User: The target is the tail protein from Pricia sp.

Target sequence: MSALRENAITLLESAVVDLQNADPKTTVFTVPTGKTMVVTHVVIRSPSGSLAGGTDFDIGSGANADTWRQTISLTSMTAVTDYMVIPSIAATPVKYTLEAAAAAFGIKPITGATADVTATMDVFGYLF

Starting binder sequence: DDDDDDDFVAVDLIVIVKGFDLDHVAVIVVAYRDGEKVDIAFADLDKENGRFLATVSVPEGKDSRIDIYVFVTEEDGVPPKVYSDYVRVN

Predicted structure:
Amino acid sequence: MSALRENAITLLESAVVDLQNADPKTTVFTVPTGKTMVVTHVVIRSPSGSLAGGTDFDIGSGANADTWRQTISLTSMTAVTDYMVIPSIAATPVKYTLEAAAAAFGIKPITGATADVTATMDVFGYLF
Amino acid sequence: DDDDDDDFVAVDLIVIVKGFDLDHVAVIVVAYRDGEKVDIAFADLDKENGRFLATVSVPEGKDSRIDIYVFVTEEDGVPPKVYSDYVRVN
């Protein structure tokens, strides 16, 4: 019999992402064969400049990156030291998405930053 | 003739989570045989009885491990706390 244990959430991948241009979508992590991913949260950090104008970003898999979160605003990130922690969507009851093997998880600017800006996107969660 | 890999049986689990608002809890169960994932499912919340109900399929007559993960989201904008346990079935 094991005791209940608190588990550390895993950093699955970090990548530099384009936060101005919609196409192509920037993939951060592709789910390995035989695995299922649950993303608990994403961190957007270290922007190369101001994300002003970036009112609508989708995060997830598929061509439109829209399976996990939609319509995220990053406009408050105006300094290179700014960051945002984006959790899975709060619902009643709370829900998570199962991302299947080969799912390409990333970000797509729907209305991206006015300037040509990149940032680092960290994807946190579990592979099962 | 050994037919041990062709048959699956359903295993029903009841997971009781205390001390949290159950609307902020998600439960995932993952079944393994010999380290290989054979099923994964979210549990359904039975809020009236304070429990989560899940069903996973495991190979009949094999020792299987079912891992139970409990995700607790205390506030919007804060990453969850995650807890785990397991059971074995055969």
């Amino acid at each position: 019999m094991s005791a209940l244990r608190e588990n550390a959430i895993t950093l699955l991948e970090s990548a530099v992402v384009d936060l101005q241009n919609a196409d192509p979508k920037t993939t951060v992590f592709t789910v390995p064969t035989g695995k299922t991913m649950v993303v608990t949260h994403v961190v957007i950090r270290s922007p190369s400049g101001s994300l002003a104008g970036g009112t609508d970003f989708d995060i997830g898999s598929g061509a439109n990156a829209d399976t996990w979160r939609q319509t995220i605003s990053l406009t408050s990130m105006t300094a290179v030291t700014d960051y945002m922690v984006i959790p899975s969507i709060a619902a009643t009851p709370v829900k998570y998405t199962l991302e299947a093997a080969a799912a390409a998880f990333g970000i797509k600017p729907i209305t991206g930053a006015t300037a040509d800006v990149t940032a680092t996107m960290d994807v946190f969660g579990y592979l099962f | 003739d050994d037919d041990d890999d062709d048959d699956f049986v359903a295993v029903d689990l009841i997971v009781i989570v205390k001390g949290f608002d159950l609307d902020h809890v998600a439960v995932i169960v993952v079944a393994y045989r010999d380290g290989e994932k054979v099923d994964i499912a979210f549990a359904d919340l039975d809020k009236e009885n304070g429990r989560f109900l899940a069903t996973v399929s495991v190979p009949e007559g094999k020792d299987s491990r079912i891992d139970i993960y409990v995700f607790v989201t205390e506030e919007d904008g804060v990453p969850p706390k995650v807890y785990s346990d397991y059971v074995r079935v055969n």

Expert: Every structure and effect on binding described here comes from computation, not experiment.

User: Binder Lys37, in strand 3, hydrogen-bonds to target Thr36 and the backbone of Phe128, and also rests against Phe128. Binder Tyr83, in strand 7, lies on target Leu4, Arg5 and Glu6. Is the p.Lys37Asp/p.Tyr83Phe variant predicted to bind worse than the starting sequence?

Expert: No, it is predicted to bind better, and it becomes the parent sequence. Asp37 has no stable target contact, while Phe83 keeps the tyrosine's partners. Among other shifts, binder Asp76 gains a salt bridge to target Arg69, and binder Gly77 a backbone hydrogen bond to target Val85. These may outweigh the lost bonds, but neither mutation can be credited alone.

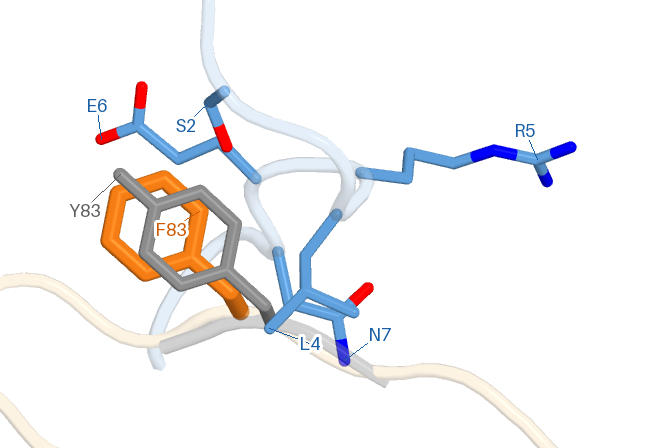
Binder mutation p.Tyr83Phe, with the old side chain gray, the new one orange, and target Leu4, Arg5 and Glu6 among the residues in blue. Dashes in these pictures mark polar contacts in a single prediction; some don't hold up in repeat predictions, and the text doesn't count them.

User: Binder Ala26, in strand 2, touches target Tyr96, and binder loop residue Glu75 grazes target Pro87. What's the likely effect of p.Ala26Trp/p.Glu75Ile?

Expert: Likely a loss in predicted binding. Trp26 reaches target Val38, Ser88, Ala90 and Tyr96, hydrogen-bonding to Ser88, while Ile75 makes no lasting contact. However, binder Asp23 and Leu45 lose their hold on the target's Thr92 to Val94 loop, so the bulky indole may be pushing it away.

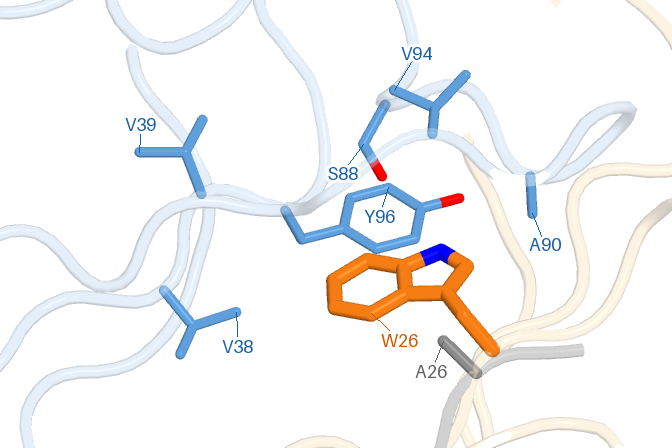
Binder mutation p.Ala26Trp with target Val38, Ser88, Ala90 and Tyr96.

User: In the binder's loops, Asp23 touches target Thr92 and shares a backbone hydrogen bond with target Val94, while Pro80 sits on target Thr40 and His41. Does p.Asp23Glu/p.Pro80Ser make this a better binder?

Expert: No, a far worse one in the predictions. Glu23 still touches target Thr92 but loses the backbone bond, and Ser80 comes away from the target. Losing either that bond or proline's rigid, nonpolar ring could be responsible.

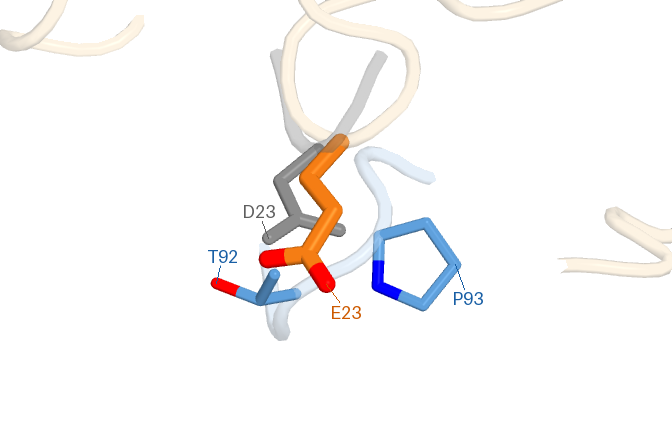
Binder mutation p.Asp23Glu beside target Thr92 and Pro93.

User: Binder loop residue His24 brushes target Val94, and binder Ile40, in strand 3, contacts target Thr36, Leu98 and Phe128. Hypothetically, would p.His24Met/p.Ile40Val make binding worse or better?

Expert: Worse, as modelled. Met24 settles against target Val94, while Val40 keeps target Leu98 and Phe128 but no longer reaches Thr36. The shorter valine may fill this largely hydrophobic patch less well, though its effect is not isolated.

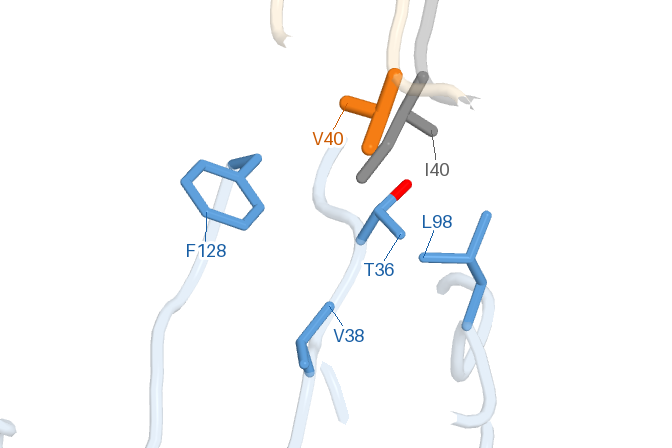
Binder mutation p.Ile40Val with target Thr36, Leu98 and Phe128.

User: Binder Asp23 holds target Thr92 and Val94, whereas binder loop residue Lys62 has no regular partner on the target. Is the p.Asp23Asn/p.Lys62Pro variant expected to bind worse than the parent sequence?

Expert: Yes, it is expected to be far worse. Asn23 keeps the same contacts and Pro62 stays off the interface, so the contacts don't explain it. Proline might strain the binder's own loop.

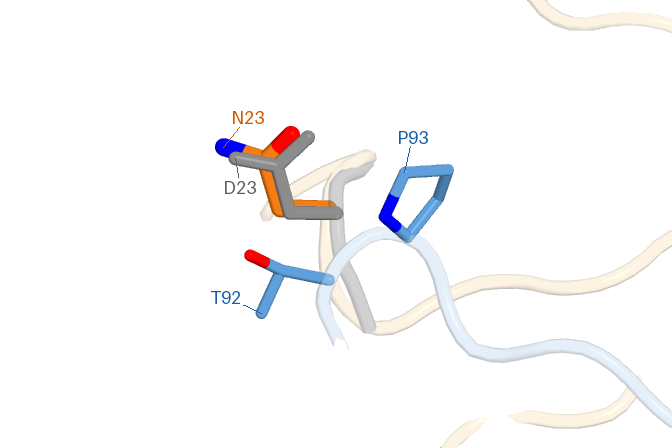
Binder mutation p.Asp23Asn beside target Thr92 and Pro93.

User: Binder loop residue Thr73 leans on target Pro87 and Ile89 and hydrogen-bonds to target Tyr96. What's the likely effect of p.Thr73Asn?

Expert: Likely a large loss in computed binding. Asn73 keeps the bond to target Tyr96 but shifts onto Val94, and the backbone bond between binder Gly77 and target Val85 disappears. In this parent sequence, asparagine seems to unsettle the surrounding loop.

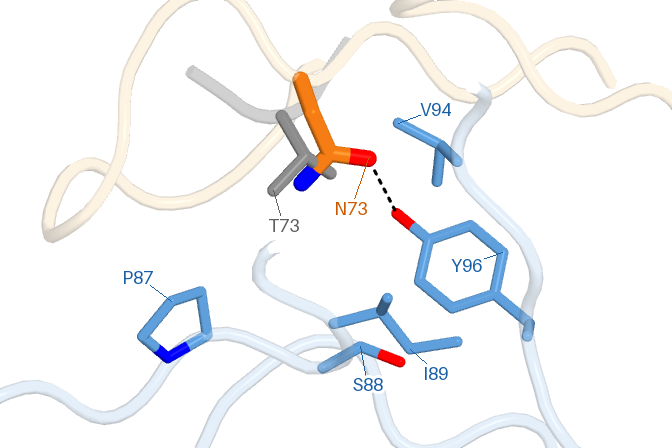
Binder mutation p.Thr73Asn with target Pro87, Ile89, Val94 and Tyr96.

User: Binder Ile28, in strand 2, rests on target Val38. Does p.Ile28Leu make this a better binder?

Expert: Yes, it is predicted to, and this variant becomes the parent sequence. Leu28 meets target Phe128, and binder Phe42 picks up target Val38, although binder Ile40 loses target Thr36. Leucine branches farther from the backbone, which may let this hydrophobic cluster fit together better.

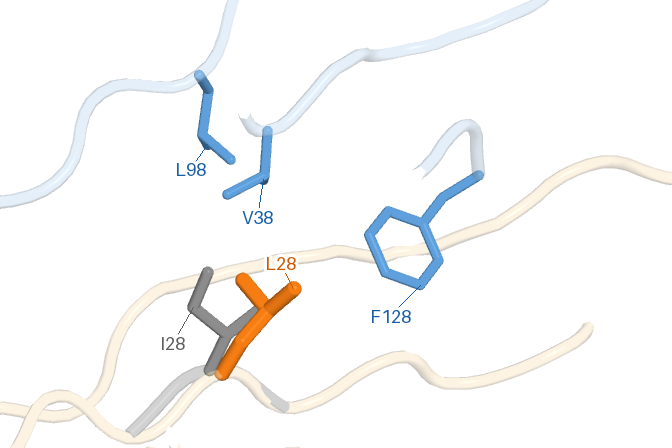
Binder mutation p.Ile28Leu with target Val38, Leu98 and Phe128.

User: Binder Phe71, in strand 6, nestles among target Val38, Thr40, Tyr96 and Tyr126, and binder loop residue Gly77 bonds to the backbone of target Val85. Hypothetically, would p.Phe71Tyr/p.Gly77Phe make binding worse or better?

Expert: Worse, by prediction. Tyr71 keeps the same neighbours, while Phe77 trades the backbone bond for contact with target Met84. That bond may need glycine's flexibility, though burying tyrosine's hydroxyl could also carry a cost.

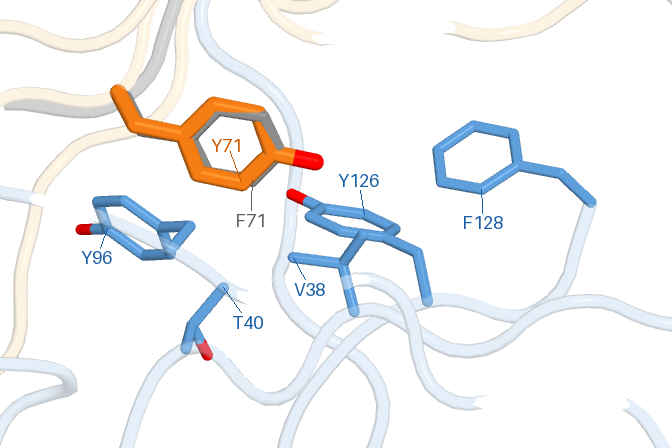
Binder mutation p.Phe71Tyr among target Val38, Thr40, Tyr96 and Tyr126.

User: In binder strand 3, Ile40 touches target Leu98 and Phe128, and Phe42 covers target Val38, Tyr96 and Leu98. Is the p.Ile40Asn/p.Phe42Val variant predicted to bind worse than the parent sequence?

Expert: Yes, the prediction is far worse. Asn40 only skims target Thr36 and Leu98, and Val42 keeps just Leu98. A polar side chain and a smaller one together probably leave this hydrophobic surface poorly covered.

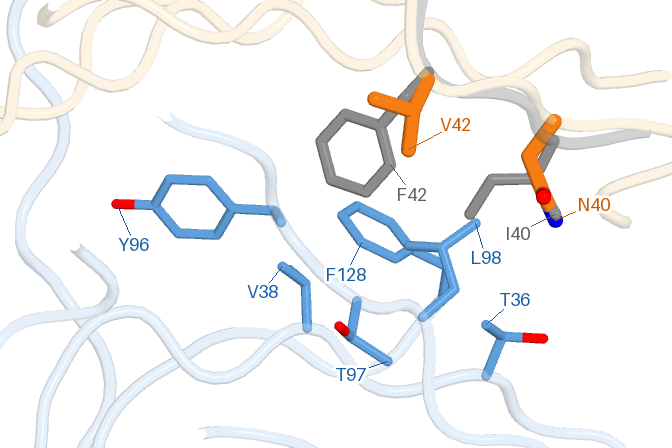
Binder mutations p.Ile40Asn/p.Phe42Val with target Thr36, Val38, Tyr96, Leu98 and Phe128.

User: Binder Asp37 has no stable target contact, and binder Thr73 now touches target Pro87 and Val94 while bonding to Tyr96. What's the likely effect of p.Asp37Lys/p.Thr73Asn?

Expert: Likely a gain in predicted binding, and both mutations enter the parent sequence. Lys37 recovers its hydrogen bonds to target Thr36 and the Phe128 backbone. Asn73 lies against target Val94 and Tyr96, still bonded to the latter. Asparagine alone is unfavorable in the earlier parent sequence, but here binder Gly77 keeps its backbone bond. The restored lysine may compensate, or asparagine may fit differently alongside binder Leu28.

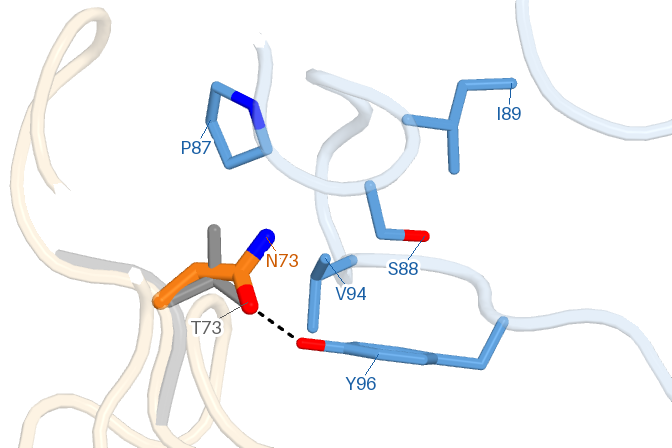
Binder mutation p.Thr73Asn with target Pro87, Val94 and Tyr96.

User: Binder Phe42 covers target Val38, Tyr96 and Leu98. Does p.Phe42Ile make this a better binder?

Expert: No, predicted binding is about the same, so Phe42 stays. Ile42 contacts target Tyr96, Thr97 and Leu98, suggesting that a sizeable aliphatic side chain can stand in for the ring.

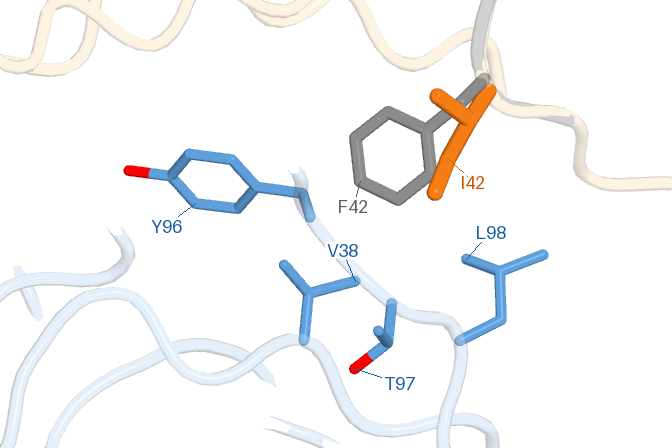
Binder mutation p.Phe42Ile with target Val38, Tyr96, Thr97 and Leu98.

User: Binder Phe83 lies along target Leu4, Arg5 and Glu6. Hypothetically, would p.Phe83Tyr make binding worse or better?

Expert: Neither better nor worse, as computed, so Phe83 stays. Tyr83 touches the same residues, and the hydroxyl appears to matter little here.

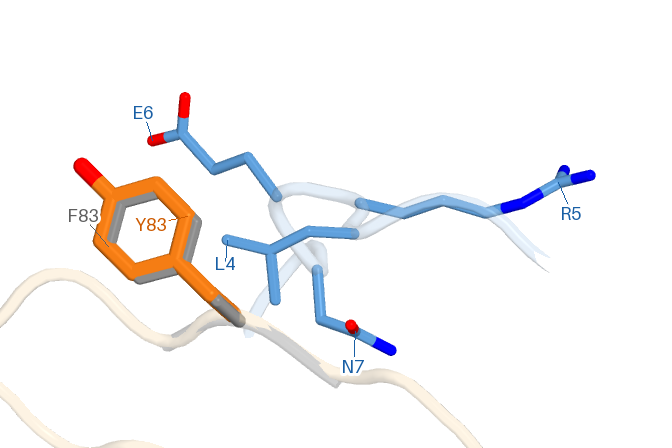
Binder mutation p.Phe83Tyr alongside target Leu4, Arg5 and Glu6.

User: Binder Ile40 contacts target Thr36, Leu98 and Phe128, and binder Asn73 touches target Val94 and bonds to Tyr96. Is the p.Ile40His/p.Asn73Met variant expected to bind worse than the parent sequence?

Expert: Yes, it is expected to be much worse. His40 keeps only target Phe128, and Met73 reaches target Ser88, Ala90 and Val94 without bonding to Tyr96. Binder Tyr69 also loses target Phe128, and binder Lys37 its bond to that residue's backbone. Poorer hydrophobic packing and lost hydrogen bonds may both contribute.

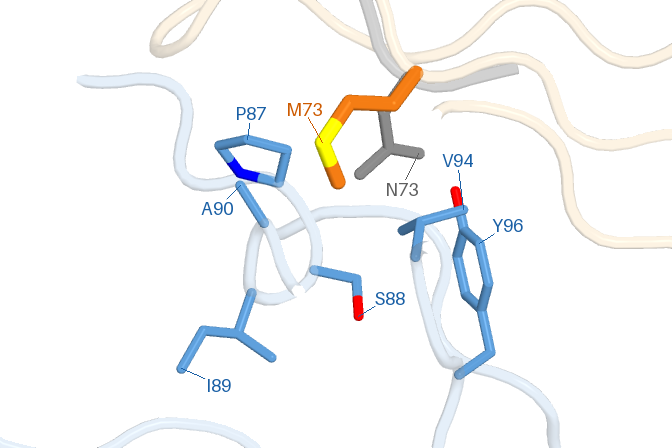
Binder mutation p.Asn73Met with target Ser88, Ala90, Val94 and Tyr96.

User: Binder Asp23 touches target Thr92 and Pro93 and bonds to the Val94 backbone, while binder Pro80 sits on target Thr40 and His41. What's the likely effect of p.Asp23Leu/p.Pro80Gln?

Expert: Likely a loss in modelled binding. Leu23 preserves the aspartate's contacts, but Gln80 lifts away, and binder Pro79 slides from target His41 and Val85 to Ile9 and Thr40. The variant with Ser80 shows a similar shift, so Pro80 may hold this loop in register.

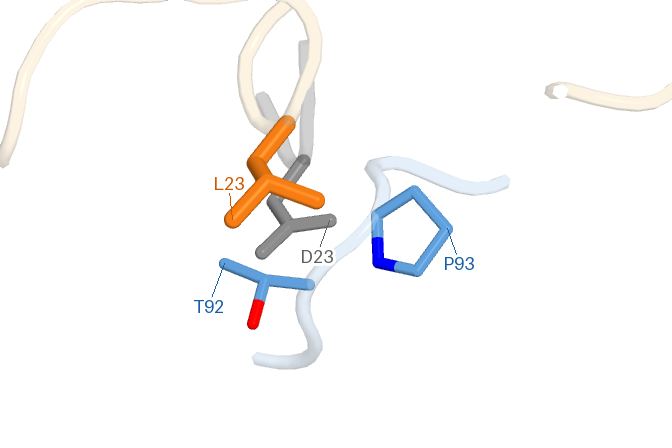
Binder mutation p.Asp23Leu beside target Thr92 and Pro93.

User: Binder Ser84, in strand 7, hydrogen-bonds to the target's Arg5 backbone and Asn7, and binder Asp23 holds target Thr92 to Val94. Does p.Asp23Leu/p.Ser84Asp make this a better binder?

Expert: No, it is predicted to be about the same, and the parent sequence stays. Leu23 again keeps its contacts. Asp84 still bonds to target Asn7 and swaps the backbone bond with Arg5 for a salt bridge, possibly an even trade. This points to Gln80 as the previous variant's liability, without proving it.

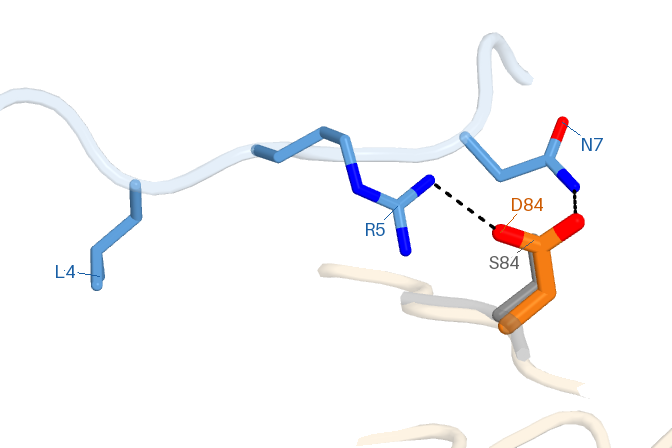
Binder mutation p.Ser84Asp with target Leu4, Arg5 and Asn7.

User: Binder Lys37 hydrogen-bonds to target Thr36 and Phe128, and binder Asn73 to target Tyr96. Hypothetically, would p.Lys37Pro/p.Asn73Ala make binding worse or better?

Expert: Far worse, by prediction. Pro37 merely grazes target Phe128, and Ala73 hardly reaches target Tyr96. Neither side chain can make the old hydrogen bonds, and proline may also distort strand 3.

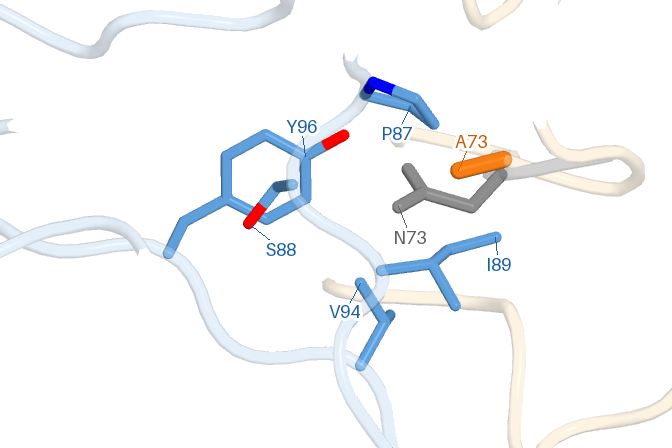
Binder mutation p.Asn73Ala with target Val94 and Tyr96.

User: Which design is best overall?

Expert: The one carrying p.Ile28Leu/p.Thr73Asn/p.Tyr83Phe, with binder Lys37 restored. It is predicted to bind far better than the start, and its modelled interface is confident.

Final binder sequence: DDDDDDDFVAVDLIVIVKGFDLDHVAVLVVAYRDGEKVDIAFADLDKENGRFLATVSVPEGKDSRIDIYVFVNEEDGVPPKVFSDYVRVN

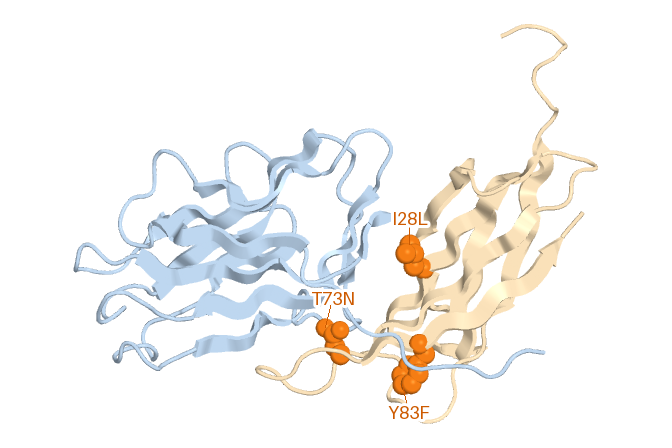
The whole final complex, with the target pale blue, the binder pale orange, and side chains that differ from the start as orange spheres.

User: What does this target want from a binder?

Expert: The predictions favor hydrophobic cover for target Val38, Tyr96, Leu98 and Phe128. On the binder, that means leucine at 28, isoleucine at 40, phenylalanine or isoleucine at 42, and phenylalanine at 71. Around that core they favor a small polar residue at 73 that bonds to target Tyr96, with threonine or asparagine preferred according to context. Asparagine does well alongside binder Leu28 and Lys37.

They also favor keeping binder Gly77 and Pro80 in their loop, and the backbone bond from binder position 23 to target Val94. Either phenylalanine or tyrosine serves at 83. Predicted binding falls in variants with a smaller or polar residue at 40, bulk at 26 or 77, a nonpolar residue at 73, or proline at 37 or 62. These are best avoided, though each appears only with another mutation, so its own share of the loss is uncertain.